Substitutions in a minibinder against a Legionellales ester cyclase

The target was an ester cyclase from Legionellales, possibly a single domain of it: MENLSLIKKYQNFVWDQKNSGVINDFFCEEAVIYTATKQTRSISEFKKVIESWFIGFPQLKLYWDDYICDGDKVVVRWHAQGRHDGDFLGFTPTYKNIDYSGVTIYQLAKDKIVKYWAFADMAHIKAQLIK

The starting binder was: GQEELFEEVQKLHRELRRAARRKAKKSARKRLAKRYRKALKRLKAVSDEEVAALIDELIAGLDEYAETGDYEAYLDAKFDFAMLKLRL

Co-folded model of the target and the binder:
């Protein structure tokens, strides 16, 4: 319950409200973070990855579909919808809609995220942007 | 090392972007693809399985672009290159 409440707050502030500036409130300083596009080496790098999604898809909307909690881990199955309105991965805006899904695994200790793994269907995103 | 091999790949990718913008003829596209594929294979030889798979996808898109000249084939290669760059 406490771990789930923390993850839902993180999702709401960072992803729902698109406020990457508060990420440090949720992650321990030495957190190990694997994003869908690359492994990051710092929270600063992770902020830049998140911001790149918001630049490419300024109206990105996440849907938090399912939560599985066991011990120190929370697993979230989610999907997202957006429109390619900004630069993303070197592509100028195509104005195409995207719809994709993913899973994020959180490991928590002492009310902080200490490990983070995000898996997204990047092949599906590619197909939607290029077609 | 791997860094030097990737620098050569980046140089050839910039050439590919220029070729796509100027709508280069098939003979020019095929000559560039041959050079770029060679550099990619050298990089693949020093890369892990995940990066090697990305290189194979990039080669497939590169070869399609060389044959057809389709801008969508170029965009496919561009996306795969971006993914490769992020992992290296």
């Amino acid at each position: 319950m406490e771990n789930l409440s923390l993850i839902k707050k993180y999702q709401n502030f960072v992803w729902d409200q698109k406020n990457s500036g508060v990420i440090n409130d949720f992650f321990c300083e030495e957190a190990v973070i694997y994003t869908a596009t690359k492994q990051t080496r710092s929270i600063s790098e992770f902020k830049k990855v998140i911001e790149s999604w918001f630049i490419g898809f300024p109206q990105l909307k996440l849907y938090w579909d399912d939560y599985i909690c066991d011990g120190d881990k929370v697993v979230v199955r989610w999907h997202a919808q957006g429109r390619h309105d900004g630069d993303f991965l070197g592509f100028t805006p195509t104005y195409k809609n995207i719809d994709y899904s993913g899973v994020t695994i959180y490991q928590l200790a002492k009310d902080k995220i200490v490990k983070y793994w995000a898996f997204a269907d990047m092949a599906h995103i590619k197909a939607q942007l290029i077609k | 090392g791997q860094e030097e091999l990737f620098e050569e790949v980046q140089k050839l990718h910039r050439e590919l972007r220029r070729a796509a913008r100027r709508k280069a003829k098939k003979s020019a596209r095929k000559r560039l693809a041959k050079r770029y594929r060679k550099a990619l294979k050298r990089l693949k030889a020093v890369s892990d399985e995940e990066v090697a798979a990305l290189i194979d996808e990039l080669i497939a898109g590169l070869d399609e672009y060389a044959e057809t000249g389709d801008y969508e084939a170029y965009l496919d290669a561009k996306f795969d290159f971006a993914m490769l760059k992020l992992r290296l």

All structures and binding outcomes here were predicted by computer rather than measured.

The first trial made L75I in the binder's fourth helix, where the leucine rested against target I130. Introducing it decreased predicted affinity relative to the starting design, which remained the reference, the best design so far. The variant could not be placed reliably on the target. Isoleucine branches closer to the backbone than leucine and may have fitted this helical site less well.

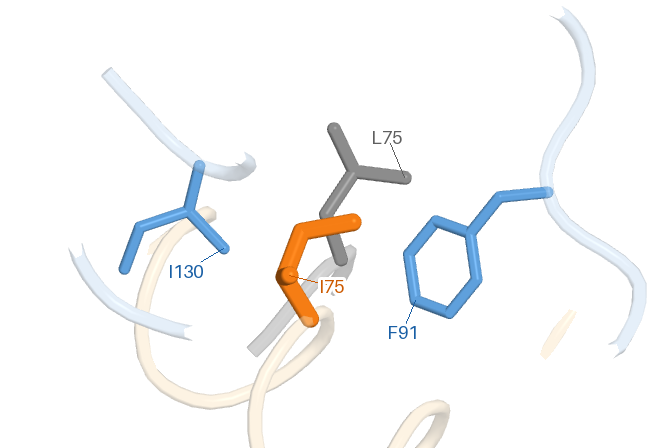
L75I beside target F91 and I130, with the old side chain gray, the new one orange and target residues blue. Each close-up shows one of several predicted models, with close polar atoms joined by dashes; the text goes by what most predictions agree on, which may be fewer bonds.

The next trial combined Q10E, E50Q and L86E. Binder Q10 and E50 had no stable target contacts, while L86 lay against target T37, K38 and L89. Modelled binding was stronger, and the variant became the reference. E86 still touched T37 and L89, but no longer K38. A polar residue may have suited this partly polar patch, although the contacts showed no clear gain and the other substitutions could have contributed.

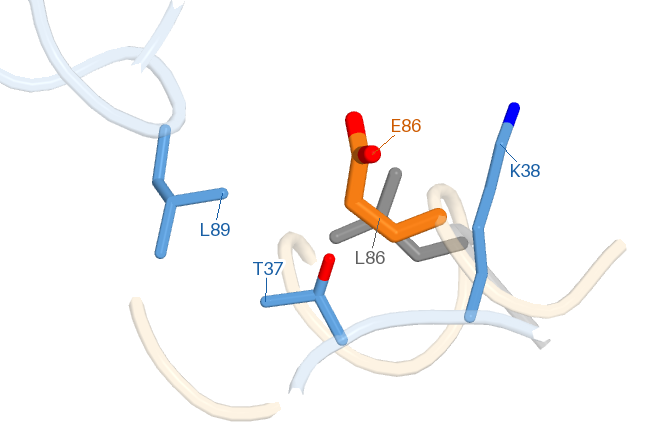
L86E with target T37, K38 and L89.

E72Q, D76E, K78L and D80R were tried together. Binder E72 grazed target I130 and K131, D76 and D80 formed salt bridges with target K126, and K78 touched target F91 and hydrogen-bonded to the backbone of target G90. Given these changes, the binder was expected to bind far worse, and they were dropped. No dependable pose emerged. An arginine facing K126 plausibly turned attraction into repulsion, but its effect was not isolated.

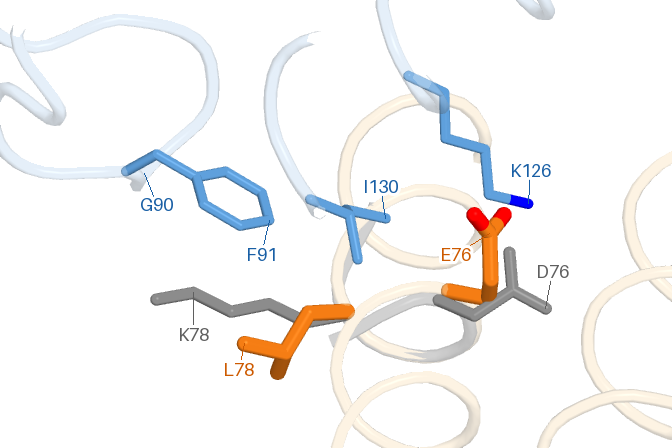
K78L and D76E laid onto the reference pose, with target G90, F91, K126 and I130.

F79V, E86K and R87Y came next. Binder F79 sat among target L89, F91 and K126, E86 touched target T37 and L89, and R87 hydrogen-bonded to the T37 backbone. Following these substitutions, predicted binding was much weaker, and the reference stood. The variant's placement was uncertain. Losing the large ring at 79 and putting a positive charge near target K38 were both possible causes.

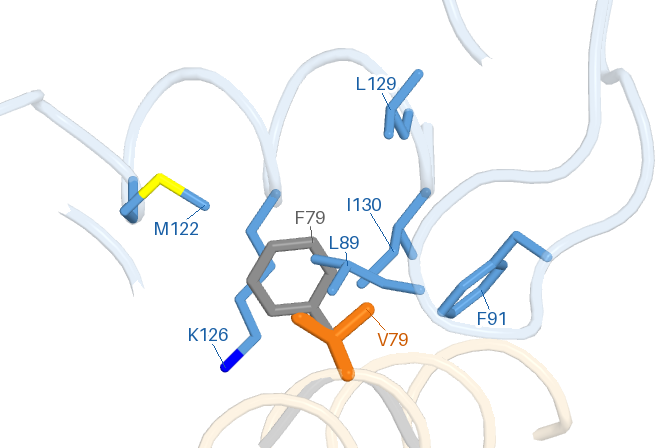
F79V laid onto the reference pose, with target L89, F91, M122 and K126.

D76S and R87M replaced the binder aspartate paired with target K126 and the arginine bonded to the backbone of target T37. Introducing them increased predicted affinity, and both were carried forward. S76 hydrogen-bonded to K126, while M87 only brushed target T37 and K38. With binder D80 already offering K126 a negative charge, a small neutral partner may have sufficed, though either substitution could have produced the gain.

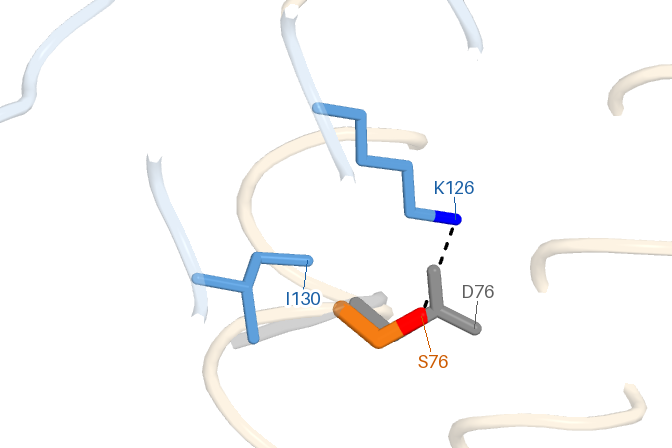
D76S with target K126 and I130.

S76V then changed the serine that hydrogen-bonded to target K126. This variant's computed binding was weaker than the reference's, so serine stayed. The valine made nonpolar contact with target K126 and I130, which apparently did not make up for losing the hydroxyl's bond to the lysine.

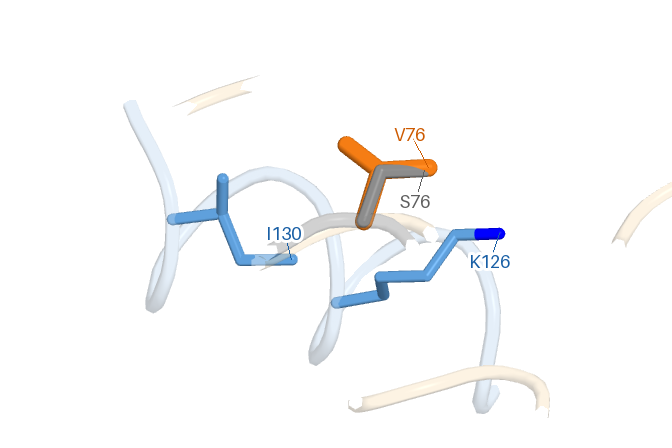
S76V with target K126 and I130.

S76F, F79Y and E86V altered the serine bonded to target K126, the ring lying against target L89, F91 and K126, and the glutamate touching target T37. With them, the binder was predicted to bind far worse, and none was kept. New contacts could not be assigned with confidence. Two enlarged side chains may have crowded the area around K126.

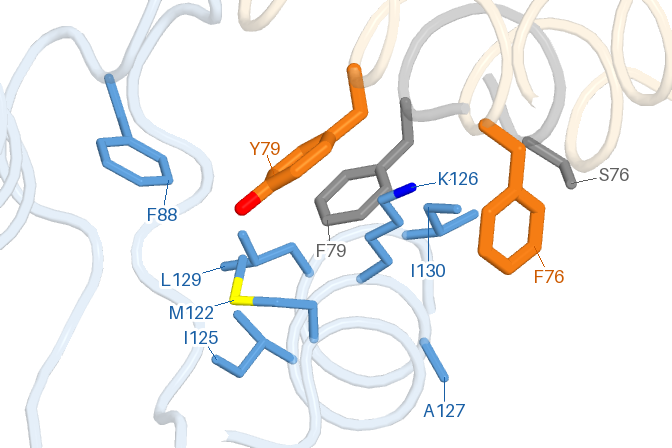
F79Y and S76F with target residues including M122, I125, K126 and I130.

F79Y was also tried with M83W and E86D. Alongside the F79 contacts, binder M83 touched target T37 and M122, and E86 touched T37. After these changes, modelled binding was much less tight, leaving the reference in place. There was no reliable pose to inspect. Positions 79 and 83 lay one helical turn apart, and added bulk at both may have kept the helix from settling onto the target.

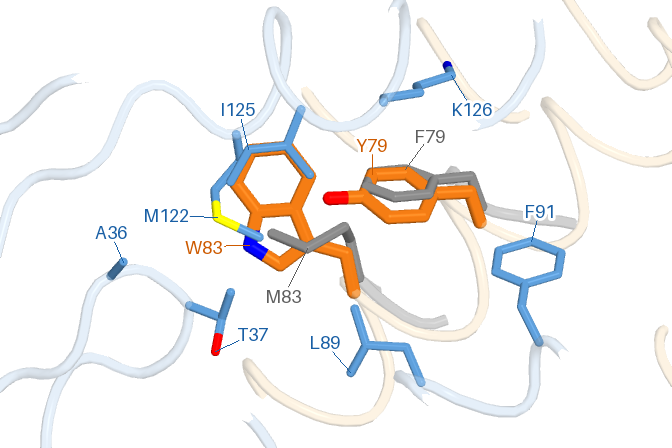
F79Y and M83W with target residues including T37, L89, F91 and M122.

E57D, E72D and D80E changed side-chain length while preserving charge. Binder E57, in the third helix, and D80 both formed salt bridges with target K126, and E72 leaned on target I130. The set lowered predicted affinity and was discarded. E80 kept its salt bridge, but D57 lost steady contact, D72 scarcely reached I130, and binder L75 lost a contact with target F91. Reach therefore seemed to matter as well as charge.

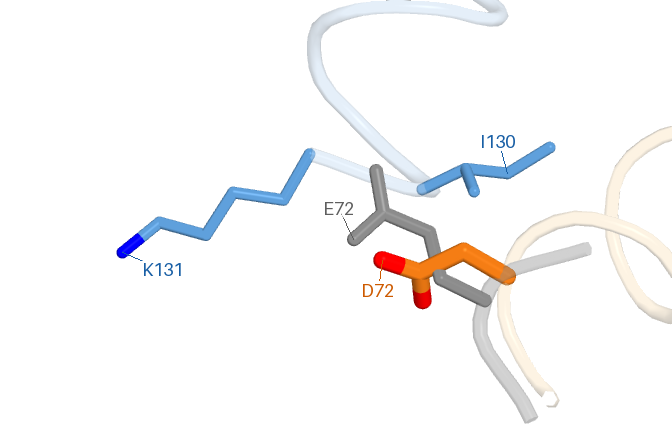
E72D with target I130 and K131.

E72V and K78V replaced the glutamate against target I130 and the lysine that touched target F91 and bonded to the backbone of target G90. The pair's predicted binding was weaker than the reference's, and it was not adopted. The valines kept the I130 and F91 contacts, the G90 bond disappeared, and binder F79 exchanged target L89 for L129. This trial alone could not assign the loss to either substitution.

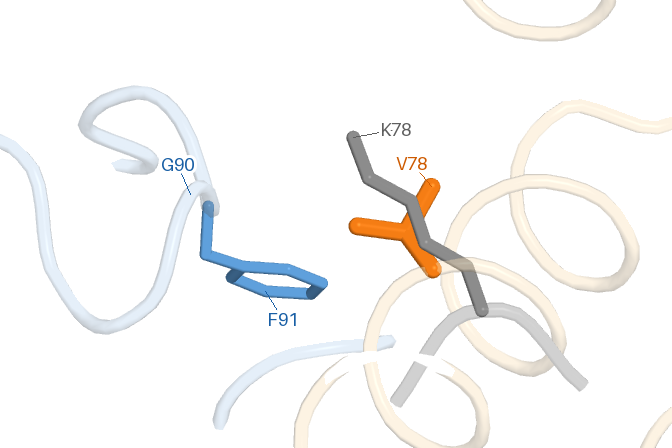
K78V with target G90 and F91.

E86M changed only the glutamate resting on target T37. Given methionine there, the binder was expected to bind worse, so glutamate remained. M86 touched both T37 and target L89. The added hydrophobic contact brought no net benefit, suggesting that this site preferred a side chain with a polar end.

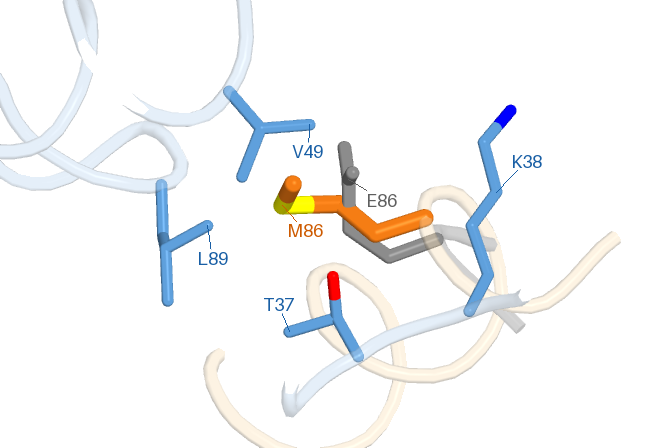
E86M with target T37, K38, V49 and L89.

E72M, L75F and A82V were made together. Binder E72 contacted target I130, L75 contacted target F91 and I130, and A82 contacted target L89. Following the changes, computed binding was far weaker, and the reference was retained. M72 still met I130, F75 additionally reached target T94 and L129, and V82 added F91. Binder E86 gained a salt bridge with target R41, while F79 lost L89. The added contacts did not explain the drop, though extra bulk may have disturbed how the helix sat.

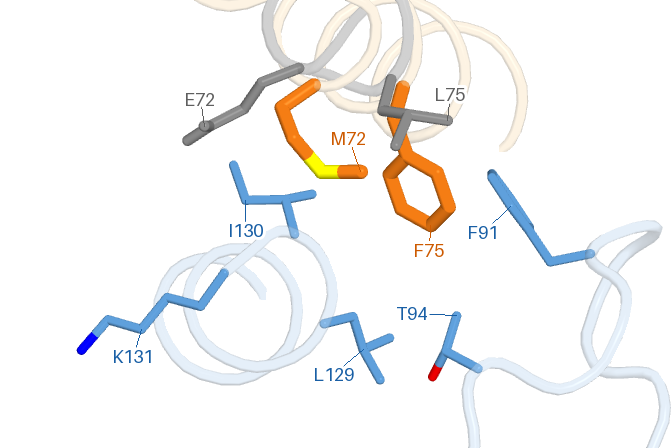
L75F and E72M with target F91, T94, L129, I130 and K131.

L75I, S76T, F79W and D80E each kept the residue's general character. Binder L75 touched target F91 and I130, F79 touched target L89, F91 and K126, and S76 and D80 were polar partners of K126. Introducing the set greatly decreased predicted affinity, and it was rejected. The binder found no trustworthy pose. L75I had already been unfavorable alone, and the larger ring at 79 may have added to the mismatch in shape.

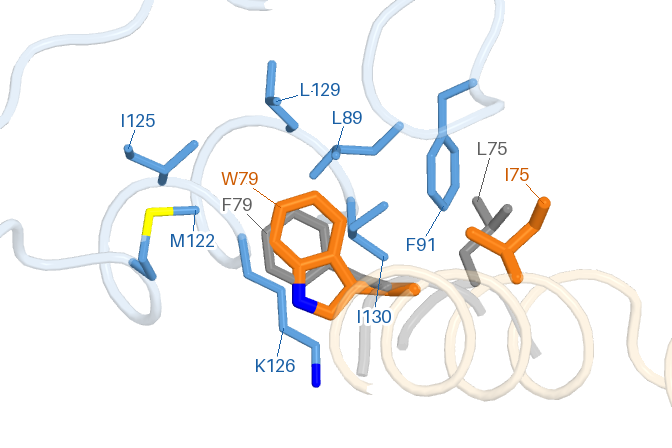
F79W and L75I with target residues including L89, F91, K126 and I130.

K78V was then tried alone, again replacing the lysine that engaged target G90 and F91. This variant's modelled binding was stronger, and it became the reference. V78 retained the F91 contact without the G90 bond. Binder F79 traded target L89 for L129, E86 gained target K38, and M83 lost target M122. A compact nonpolar group may have suited the F91 ring, or the small rearrangements may have helped. The comparison also pointed to E72V as the liability in the earlier pair.

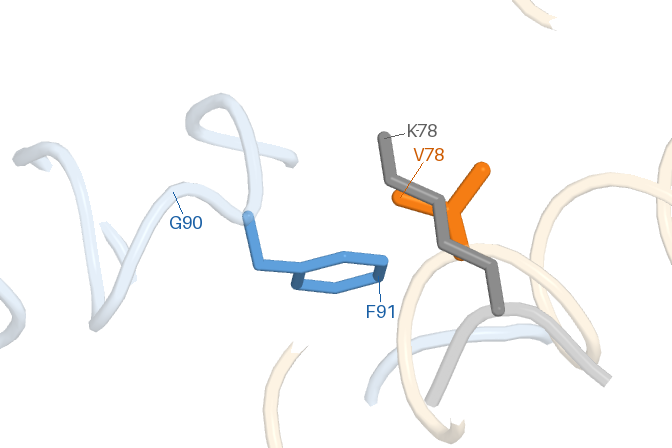
K78V with target G90 and F91.

L75F, V78I, A82S and E86I followed. Binder L75 and V78 shared target F91, L75 also met target I130, and A82 met target L89. E86 touched target T37, K38 and L89, forming a salt bridge with K38. With these substitutions, the binder was predicted to bind far worse, and none was retained. Its pose was unresolved. Loss of the salt bridge and crowding around F91 were plausible contributors.

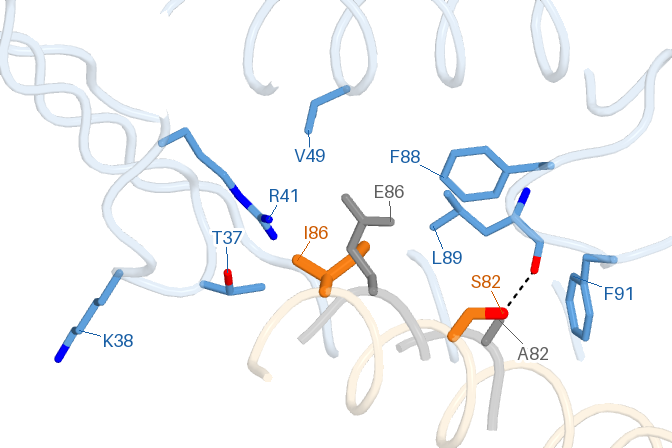
E86I and A82S with target residues including T37, K38, L89 and F91.

R17Q, L75E, V78H and E86L revisited three of those contacts and changed a first-helix arginine that hydrogen-bonded to target T92 and the backbone of target G90. Afterward, predicted binding was much less tight, and the reference held. Q17 only grazed G90, and E75 kept target I130 but lost F91. H78 touched F91 and bonded to the G90 backbone, while L86 met target T37, V49 and L89. Binder M83 and M87 gained contact with target F88 and T37, respectively. The polar interactions lost at 17 and 86 may have outweighed these additions.

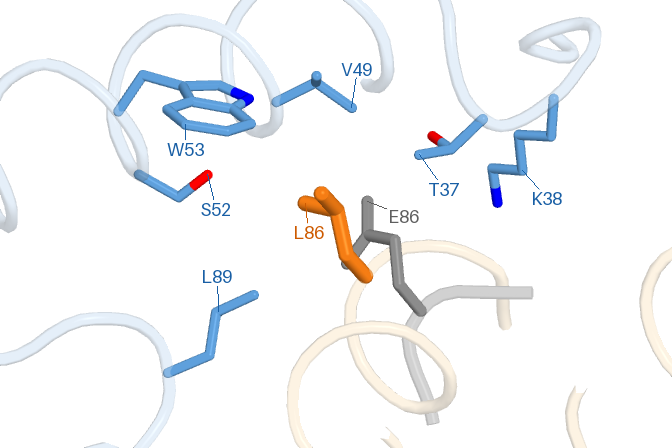
E86L with target residues including T37, K38, V49 and L89.

E72Q and L75F changed two binder residues lying against target I130, with the leucine also touching target F91. Introducing them sharply decreased computed affinity, so both were dropped. Q72 only skimmed target I130 and K131, F75 kept the leucine's partners, and binder E86 lost its contact and salt bridge with target K38. Every variant containing L75F had fared much worse, suggesting a poor fit for the ring, although it was never tested alone.

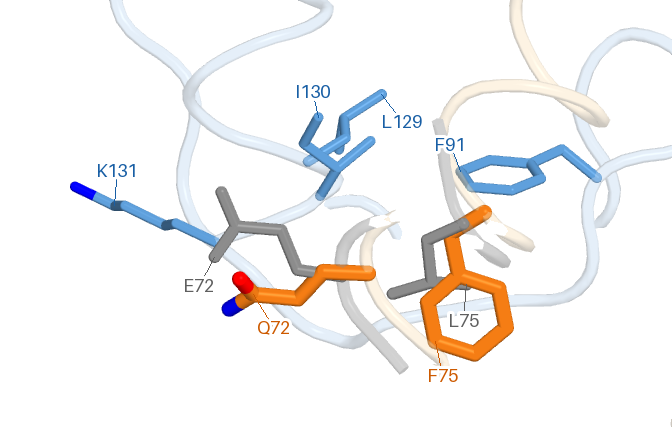
L75F and E72Q with target F91, L129, I130 and K131.

E72V, L75N, A82G and E86H spanned the binding face of the fourth helix. On the target, the old glutamate at 72 touched I130, the leucine F91 and I130, and the alanine L89, while the glutamate at 86 touched T37 and L89 and paired with K38. This variant's predicted binding was stronger, and all four substitutions were carried forward. V72 met target I130 and K131, N75 touched I130 and hydrogen-bonded to its backbone, and G82 hardly reached L89. H86 kept the glutamate's neighbors, hydrogen-bonding to T37 and making a backbone hydrogen bond with K38. Binder Y71 gained K131 and M83 gained T37 and L89, while F79 lost target L129. New hydrogen bonds at both ends of the interface may have anchored the helix, but no substitution could be credited individually.

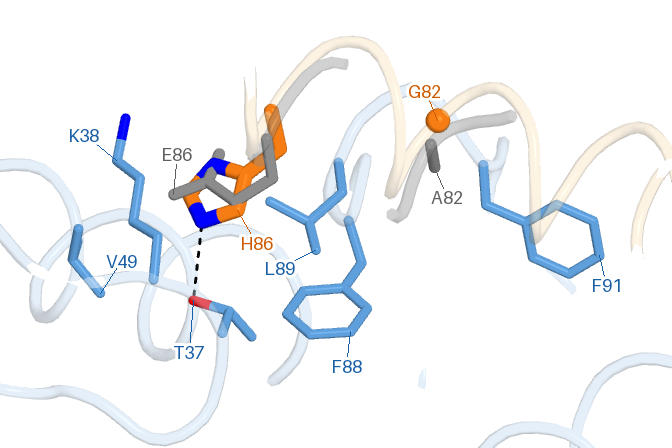
E86H and A82G with target residues including T37, K38, L89 and F91.

M87D replaced a methionine that only lightly touched target T37 and K38. Given aspartate there, the binder was expected to bind far worse, and methionine stayed. D87 settled against K38 and the pose shifted. Binder F79 gained target L89 and I125, and M83 gained target M122. However, binder E57 lost its salt bridge with target K126, Y71 left target K131, and H86 no longer lay against T37. The new charge may have drawn the helix out of a better alignment.

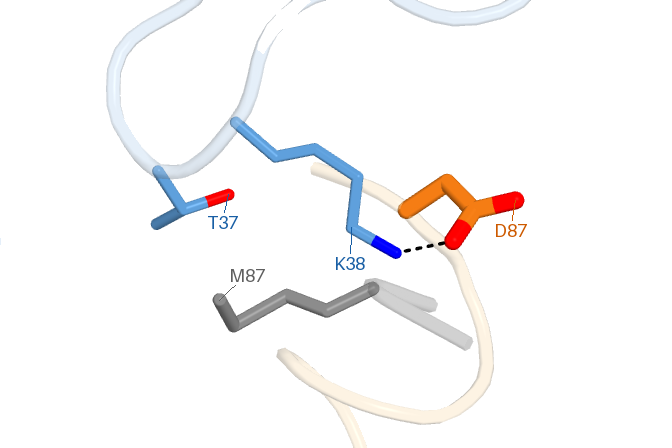
M87D with target T37 and K38.

The best design carried Q10E, E50Q, E72V, L75N, D76S, K78V, A82G, L86H and R87M, and was predicted to bind far better than the start: GQEELFEEVEKLHRELRRAARRKAKKSARKRLAKRYRKALKRLKAVSDEQVAALIDELIAGLDEYAETGDYVAYNSAVFDFGMLKHML

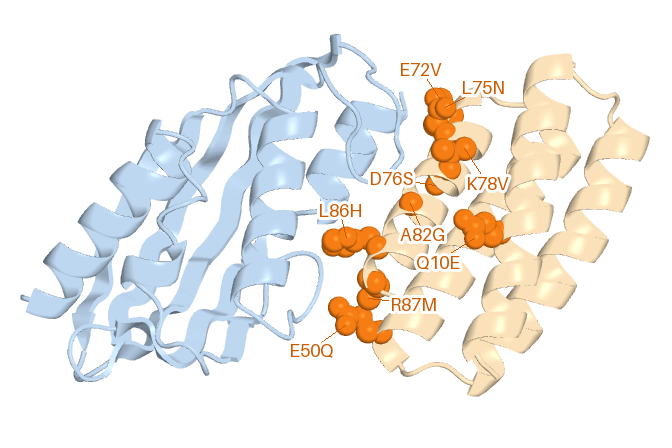
The final complex, with the target pale blue, the binder pale orange and side chains that differ from the start as orange spheres.

Overall, the predictions favored a binding helix with a nonpolar middle and well-placed polar partners. Binder V78 and F79 covered target F91, and M83 lay against target T37 and L89. Target K126 was best served by salt bridges from binder E57 and D80, a hydrogen bond from S76 and contact with F79. At one end, binder Y71, V72 and N75 engaged target I130 and K131, and at the other, H86 offered hydrogen bonds to the target's T37 and K38 loop. V72, N75, G82 and H86 were supported only as a set, and V72 had been unfavorable in another background.

The predictions disfavored isoleucine at binder position 75, valine at 76, methionine at 86 and especially aspartate at 87, each tested alone. Phenylalanine at 75, any tested replacement of F79, tryptophan at 83, arginine at 80 and shorter acids at 57 and 72 were suspect too, though seen only in combinations. Extra bulk and extra contacts were poor guides to predicted affinity.